Designing a minibinder against a bacterial ubiquitin-like domain

An asparagine, able to both donate and accept hydrogen bonds, sits in a loop at this site on a bacterial ubiquitin-like domain-containing protein. Nearby strands offer hydrophobic side chains, with charged residues around them. The binder is a helical protein of 67 residues. Every structure here, and every gain or loss in binding, is a computed estimate rather than a measurement.

Target sequence: MNQHQHDSQNKMHLTILVDGIPKEEDFVSNLKVEEVIKMLLPPGEKQNWEKYILSDRENKLDTSKSLEDNGVKENDVLSLTQKDGGGGHLDF

Starting binder sequence: PSRAMAPFLILRRALRRQIRRMRRRLAAGEGVTPAEVEAQERKHAALLRRFGRRSNLDPAVVEALIQ

Predicted structure:
Amino acid sequence: MNQHQHDSQNKMHLTILVDGIPKEEDFVSNLKVEEVIKMLLPPGEKQNWEKYILSDRENKLDTSKSLEDNGVKENDVLSLTQKDGGGGHLDF
Amino acid sequence: PSRAMAPFLILRRALRRQIRRMRRRLAAGEGVTPAEVEAQERKHAALLRRFGRRSNLDPAVVEALIQ
């Protein structure tokens, strides 16, 4: 069988709000959320990926599951945010 | 009513917040110019239009909401 001519069919297009700034990216649909977070972080911050949350509206995505297993769909808008230590900045 | 309308509105709200932050920096003299704000607004409109096209939203509705 020749290589699949629809490689883009294994990808989904998303808009990720990183600190409220939109970034359009294509991701492989079965990519784990942990890896998505790592890809969105600058090189020196990738090791701190656990400090971050990828969210669909108010629903945190399970980092051990893929985008598709979390129910993420083509053209969804997600947010990458740093975890609050107890539900707010007041825990600094 | 499209299922993509809620994500569209979420995106639009985030983009408006970004513009508000830029305008605060402009007012504070913190390295933002009026031209940069206008350029950013154009980028936001283009993004919302692309989102609408990819999500099969009615173009007339998209244009009304960009205003």

In the starting model, the binder's first helix rests Pro7 on target Val77, Ile10 on target Arg57, Ala14 on target Leu17 and Leu15 on target Pro22. From its second helix, Leu47 lies against target Pro22 and Glu24, Arg50 forms a salt bridge with that glutamate, and Phe51 meets target Val77. Binder Arg54 touches target His13, pairs with target Glu74 and hydrogen-bonds to the asparagine, target Asn75.

All substitutions are in the binder. Each candidate is made from and compared with the running best, initially the starting design.

Q: How does candidate 1 fare with p.Pro7Ala, p.His44Asp and p.Phe51His?

A: It comes out far behind in the prediction. Binder Pro7 and Phe51 both cover target Val77 beforehand, while His44 has no lasting contact. The candidate has no reliable placement on the target, so its new contacts cannot be read and no single substitution can be blamed.

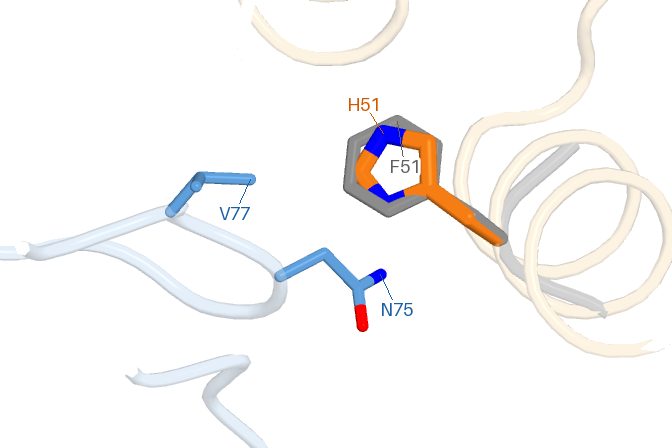
Substitution p.Phe51His, overlaid on the earlier pose near target Asn75 and Val77, with the old side chain gray, the new one orange and target residues blue. Only one of the repeated predictions is pictured each time, with dashes for its possible hydrogen bonds; the description keeps to bonds found in a majority of the models.

Q: What follows from p.Ile10Leu, p.Ala14His, p.Leu47Arg and p.Arg54His in candidate 2?

A: Predicted binding is much weaker, and the model settles on no clear arrangement. All four positions touch the target in the running best. Histidine may be too short to reach target Glu74 as binder Arg54 does, and Arg47 puts a charge where leucine lies against target Pro22.

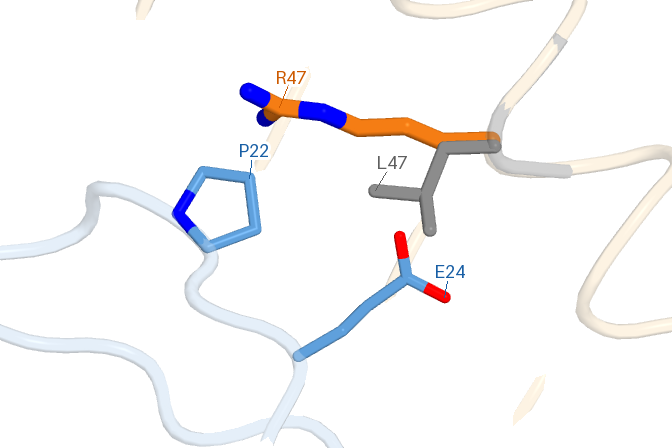
Substitution p.Leu47Arg, overlaid on the earlier pose near target Pro22 and Glu24.

Q: Candidate 3 carries p.Arg3Glu, p.Ile10Ala, p.Ala14Ser and p.Arg54Phe. What happens?

A: The set is predicted to destabilize the complex greatly, leaving its geometry uncertain. Phenylalanine cannot reproduce binder Arg54's salt bridge or side-chain hydrogen bonding. Ala10 also offers less surface to target Arg57, and Ser14 brings a polar hydroxyl toward target Leu17.

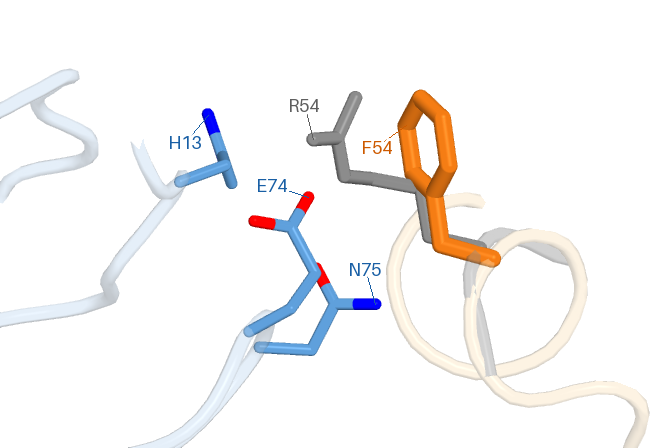
Substitution p.Arg54Phe, overlaid on the earlier pose near target His13, Glu74 and Asn75.

Q: Where do p.Ala6Lys, p.Leu47Glu, p.Arg50Lys and p.Ser55Met leave candidate 4?

A: It is predicted to bind far worse, with no dependable docking. Binder Glu47 would place a negative charge beside target Glu24, a plausible source of repulsion. Lys50 keeps the charge that pairs with this glutamate, but lacks arginine's broad hydrogen-bonding head.

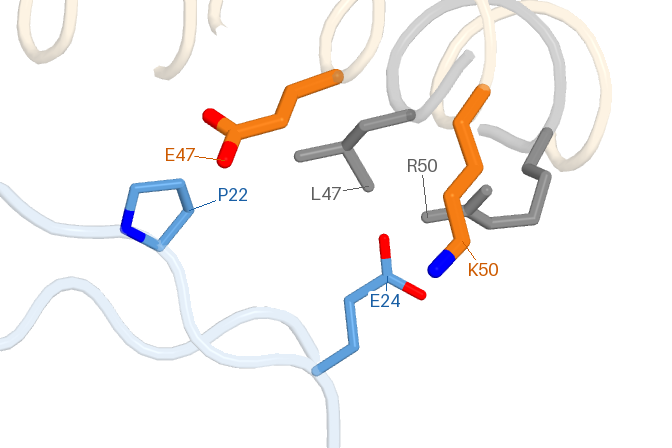
Substitutions p.Leu47Glu and p.Arg50Lys with target Pro22 and Glu24.

Q: What about p.Leu11Arg, p.Arg50Ala and p.Phe51Met in candidate 5?

A: This combination falls far behind in the prediction and finds no convincing orientation. Binder Leu11 only skims target Thr15, Leu17, Pro22 and Val77, but that largely nonpolar patch may be a poor home for arginine. Ala50 also gives up the salt bridge to target Glu24.

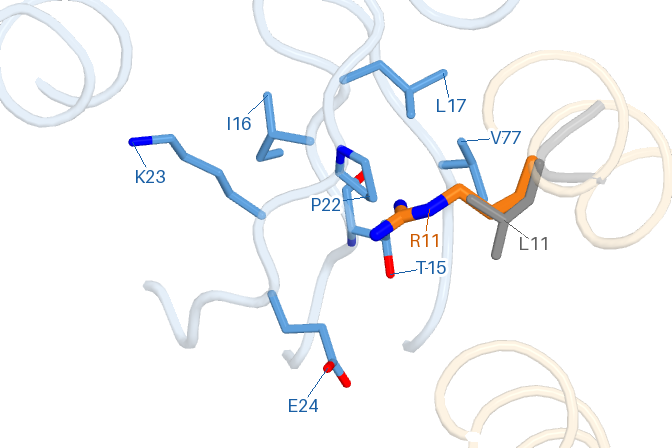
Substitution p.Leu11Arg, overlaid on the earlier pose near target Thr15, Leu17, Pro22 and Val77.

Q: Candidate 6 combines p.Leu15Val, p.Arg50Ile and p.Ser55Gly. Is it ahead or behind?

A: It is far behind in the prediction, and its position on the target is unresolved. Binder Ile50 cannot pair with target Glu24, Val15 has less reach toward target Pro22, and Gly55 may loosen the second helix. Their effects cannot be separated.

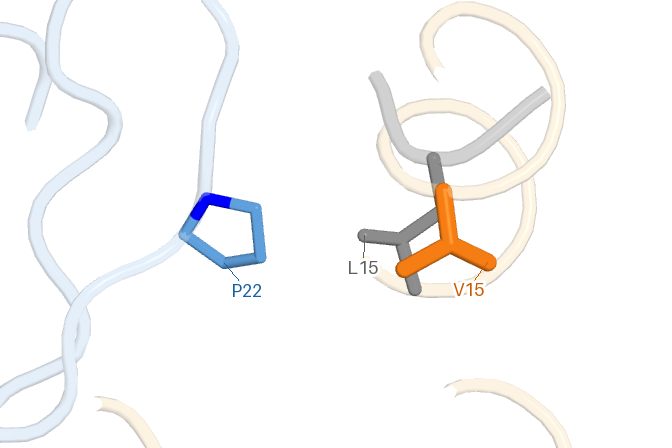
Substitution p.Leu15Val, overlaid on the earlier pose near target Pro22.

Q: What do p.Pro7Asp, p.Ile10Leu, p.Ala14Ser and p.Arg54Tyr do in candidate 7?

A: Predicted binding weakens sharply, and no trustworthy complex emerges. Binder Asp7 and Ser14 bring polar groups toward hydrophobic target Val77 and Leu17. Tyr54 can hydrogen-bond but has no positive charge for target Glu74.

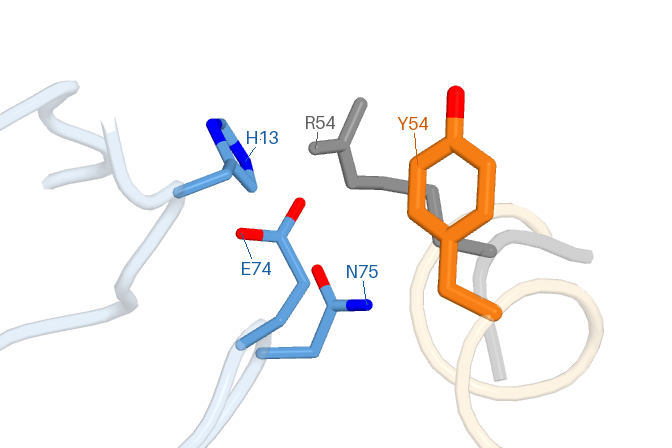
Substitution p.Arg54Tyr with target His13, Glu74 and Asn75.

Q: How does candidate 8 respond to p.Arg3Met, p.Ala14Leu, p.Gln18Asp and p.Arg54Lys?

A: It is predicted to bind much worse and cannot be placed with confidence. Lys54 preserves the binder's charge, but may not engage target Glu74 and Asn75 together as arginine does. Alternatively, the larger Leu14 may crowd target Leu17.

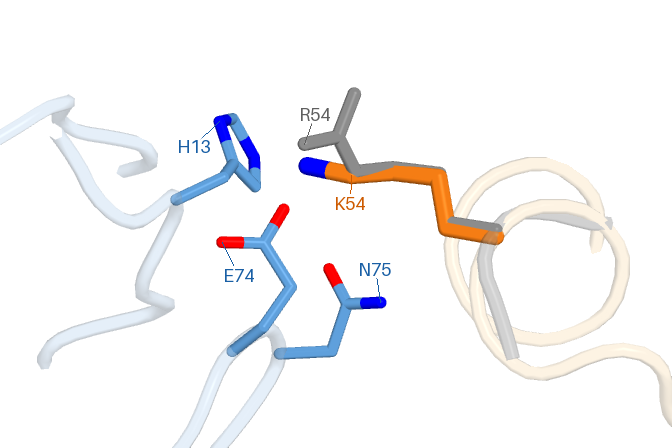
Substitution p.Arg54Lys, overlaid on the earlier pose near target His13, Glu74 and Asn75.

Q: Candidate 9 has p.Arg21Glu, p.Leu47Tyr and p.Arg54Leu. What is the result?

A: A large destabilization of the complex is predicted, with the binding mode left unclear. Binder Glu21 could repel target Asp19, which the old arginine grazes. Tyr47 adds bulk by target Pro22, and Leu54 has no polar group for target Glu74 or Asn75.

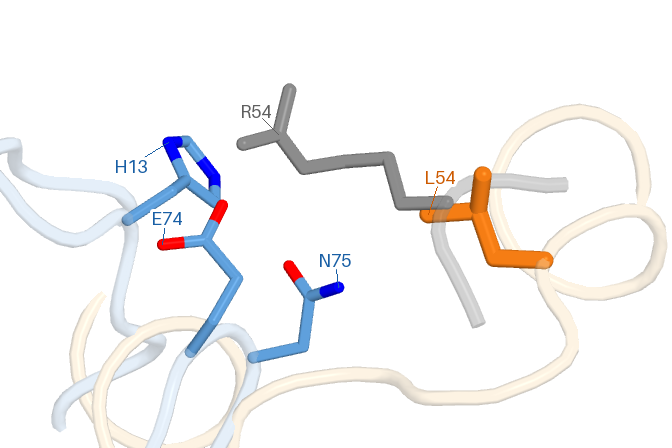
Substitution p.Arg54Leu, overlaid on the earlier pose near target His13, Glu74 and Asn75.

Q: What comes of p.Lys43Glu, p.Phe51His and p.Asn56Gly in candidate 10?

A: It comes out ahead in the prediction and becomes the running best, carrying all three forward. Binder His51 keeps phenylalanine's contact with target Val77 and adds packing and backbone-involving hydrogen bonds with target Asn75. A ring with polar nitrogens seems suited to this boundary between strand and loop.

Binder Ser55 gains a hydrogen bond to target Asn75. Binder Arg54 gains bonds to target His13 and Glu24, while losing its salt bridge to target Glu74 and its backbone bond to Asn75. Positions 43 and 56 make no sustained contact before or after, yet may matter indirectly. His51 also appears in candidate 1, so it is no guarantee of improvement.

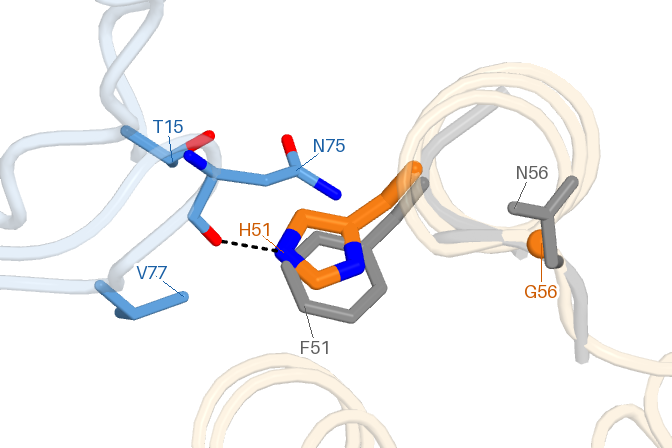
Substitutions p.Phe51His and p.Asn56Gly with target Thr15, Asn75 and Val77.

Q: What comes of p.Pro7Ala, p.Leu15Val, p.Gln18Arg and p.Val61Glu in candidate 11?

A: Predicted binding is stronger, and all four pass into the new running best. Binder Ala7 sits against target Val77, which Pro7 only brushes in candidate 10; alanine also suits a helix better. Arg18 lies along target Ile21, presumably using its long aliphatic stem, where glutamine only skims the surface. Val15 eases away from target Pro22, and position 61, in the third helix, stays off the interface.

The unchanged binder Arg3 now hydrogen-bonds to the backbone of target Gly71, rests on target Lys73 and pairs with target Asp76. Binder His51 loses part of its contact with target Asn75, and Arg54 loses its hydrogen bond to target His13, though it is again seen pairing with target Glu74. The credit belongs to the set.

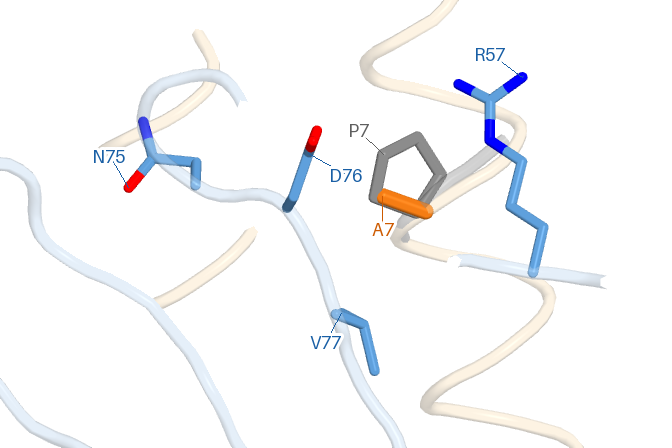
Substitution p.Pro7Ala with target Arg57, Asn75, Asp76 and Val77.

Q: How do p.Arg3Ser, p.Arg21Asn and p.Arg54Ser affect candidate 12?

A: They are predicted to destabilize the complex severely, and no credible docking remains. Binder Arg21 has no regular partner, but Arg3 and Arg54 pair with target Asp76 and Glu74. Short, neutral serines can replace neither salt bridge, a likely explanation.

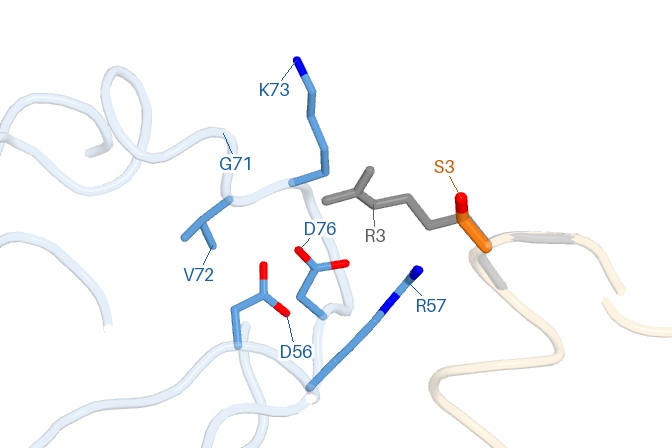
Substitution p.Arg3Ser, overlaid on the earlier pose near target Gly71, Lys73 and Asp76.

Q: Candidate 13 introduces p.Leu11Arg, p.Val15Phe and p.Arg21Glu. How does it compare?

A: It is predicted to bind far worse, without a well-defined complex. The replaced residues touch the target lightly at most, so lost contacts explain little. Binder Arg11 may bury a charge near target Leu17 and Val77, or Phe15 may crowd target Pro22.

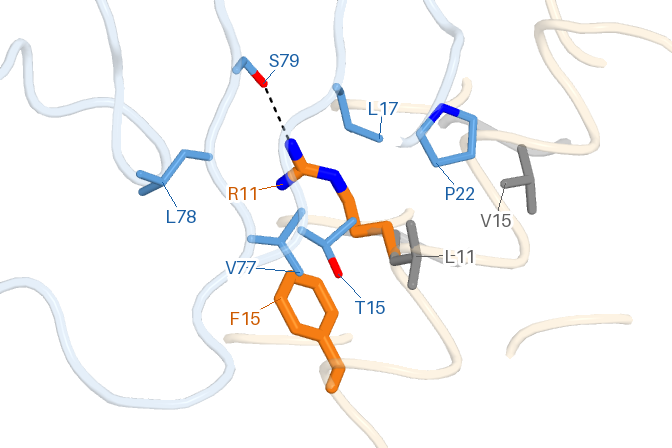
Substitutions p.Leu11Arg and p.Val15Phe with target Thr15, Leu17, Pro22 and Val77.

Q: What is the effect of p.Arg18Gln, p.Arg50Leu and p.Ser55Thr in candidate 14?

A: Predicted binding is far weaker, and the binder's placement is doubtful. Gln18 shortens the side chain lying on target Ile21, and Thr55 adds a branch near target Asn75. Leu50 cannot form the salt bridge to target Glu24, perhaps the larger cost.

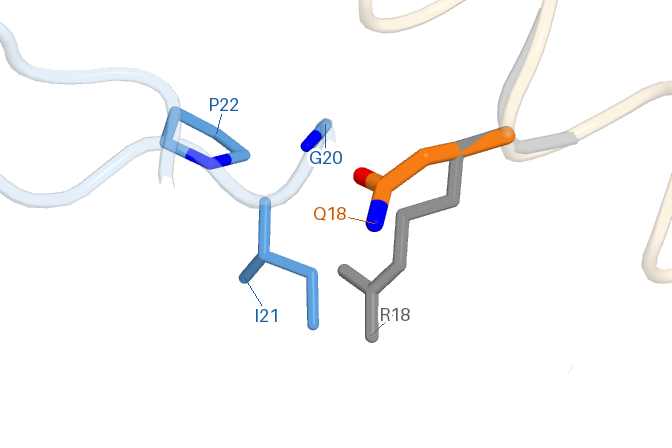
Substitution p.Arg18Gln, overlaid on the earlier pose near target Gly20, Ile21 and Pro22.

Q: Where does candidate 15 stand with p.Ala4Lys, p.Ile10Met, p.Arg18Gln and p.His51Phe?

A: It comes out behind in the prediction. Binder Met10 and Gln18 keep their predecessors' partners, and Lys4 finds none. Phe51 still covers target Val77 and contacts target Asn75, bonding through its own backbone, but its ring cannot supply histidine's hydrogen bond to the target backbone. Binder Arg54 also trades a hydrogen bond to target Asn75 for packing. Those polar losses may explain the decline.

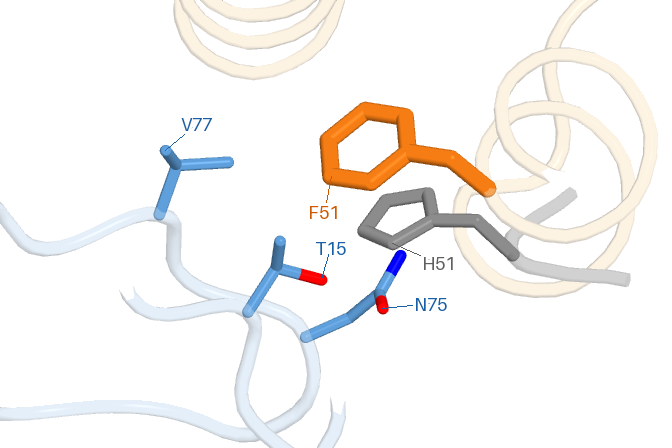
Substitution p.His51Phe with target Thr15, Asn75 and Val77.

Q: Candidate 16 brings p.Ile10Trp, p.Leu11Met, p.Arg18Leu and p.Ser55Glu. What follows?

A: It is predicted to bind much worse. Binder Trp10 spreads beyond target Arg57 and Val77 to Leu17, Asp56, Leu78 and Ser79. Met11 settles on target Thr15, Leu18 on target Gly20 and Ile21, and Glu55 hydrogen-bonds to target Asn75. However, binder Arg3 and His51 lose their hydrogen bonds to the target backbone, and His51 leaves target Val77. The added bulk may displace better-fitting contacts.

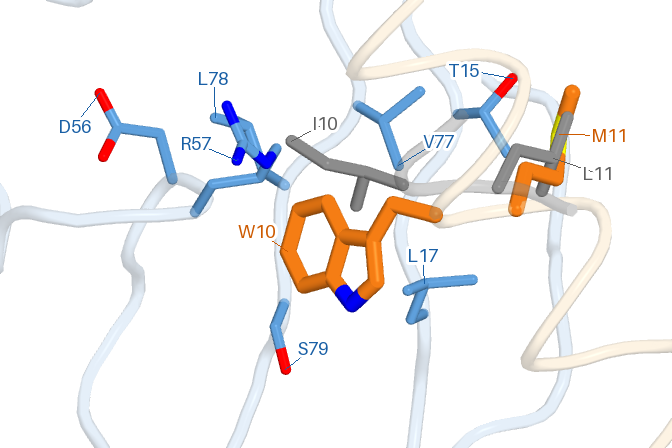
Substitutions p.Ile10Trp and p.Leu11Met with target Thr15, Leu17, Arg57 and Val77.

Q: What happens to candidate 17 with p.Arg3Met, p.Ile10Phe and p.Arg54Asp?

A: Predicted binding is far weaker. Binder Met3 gives up target Gly71, Lys73 and Asp76 and merely grazes target Arg57. Asp54 keeps only the backbone hydrogen bond to target Asn75, and its charge may repel target Glu74. Phe10 adds contact with target Leu17, apparently too little to compensate.

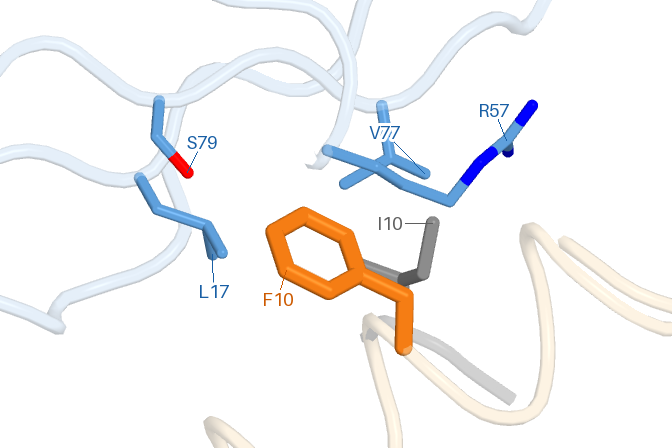
Substitution p.Ile10Phe with target Leu17, Arg57, Val77 and Ser79.

Q: How does candidate 18 fare with p.Arg3Thr, p.Ala14Thr, p.Arg18Tyr and p.Arg21Leu?

A: The substitutions are predicted to destabilize the complex. Binder Thr3 loses arginine's links to target Gly71, Lys73 and Asp76, and Tyr18 scarcely reaches target Ile21. Thr14 keeps target Leu17 and adds Gly20, while Leu21 remains unengaged. Binder His51 gains contact with target Asn75, but Arg54 swaps its hydrogen bonds there for packing, and Ile10 leaves target Val77. The losses seem to outweigh the gains.

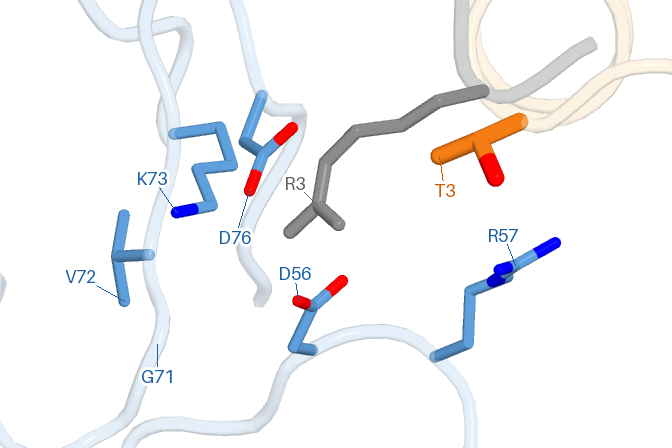
Substitution p.Arg3Thr with target Arg57, Gly71, Lys73 and Asp76.

The overall best is candidate 11, which has a confidently modelled interface and is predicted to bind far better than the starting design. It carries p.Pro7Ala, p.Leu15Val, p.Gln18Arg, p.Lys43Glu, p.Phe51His, p.Asn56Gly and p.Val61Glu.

Final binder sequence: PSRAMAAFLILRRAVRRRIRRMRRRLAAGEGVTPAEVEAQEREHAALLRRHGRRSGLDPAEVEALIQ

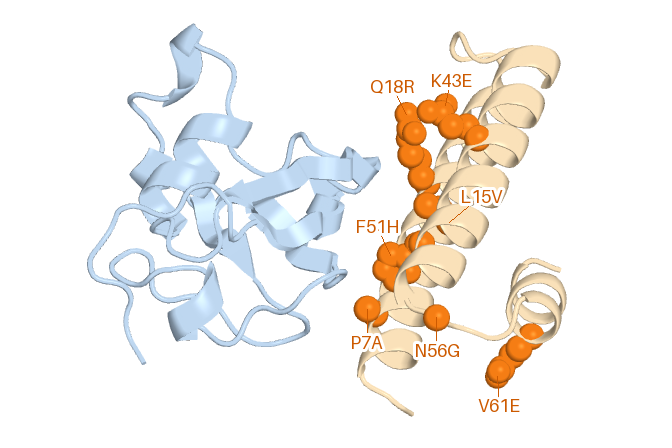
The whole final complex, with the target pale blue, the binder pale orange and side chains that differ from the start as orange spheres.

Because substitutions always come in groups, the preferences at single positions are inferences. The predictions favor arginines at binder positions 3, 50 and 54, paired with target Asp76, Glu24 and Glu74 respectively. Every candidate replacing one of them falls behind, even with lysine at 50 or 54. At binder position 51 they favor histidine, which can cover target Val77 while hydrogen-bonding to the backbone of target Asn75.

For packing, the predictions favor small alanines at binder positions 7 and 14 against target Val77 and Leu17, Ile10 against target Arg57 and Val77, a long Arg18 along target Ile21, and Leu47 over target Pro22 and Glu24. They argue against charges at binder positions 11 and 47, large aromatic rings at 10 and 15, and any extra packing that costs the hydrogen bonds to the target's loop.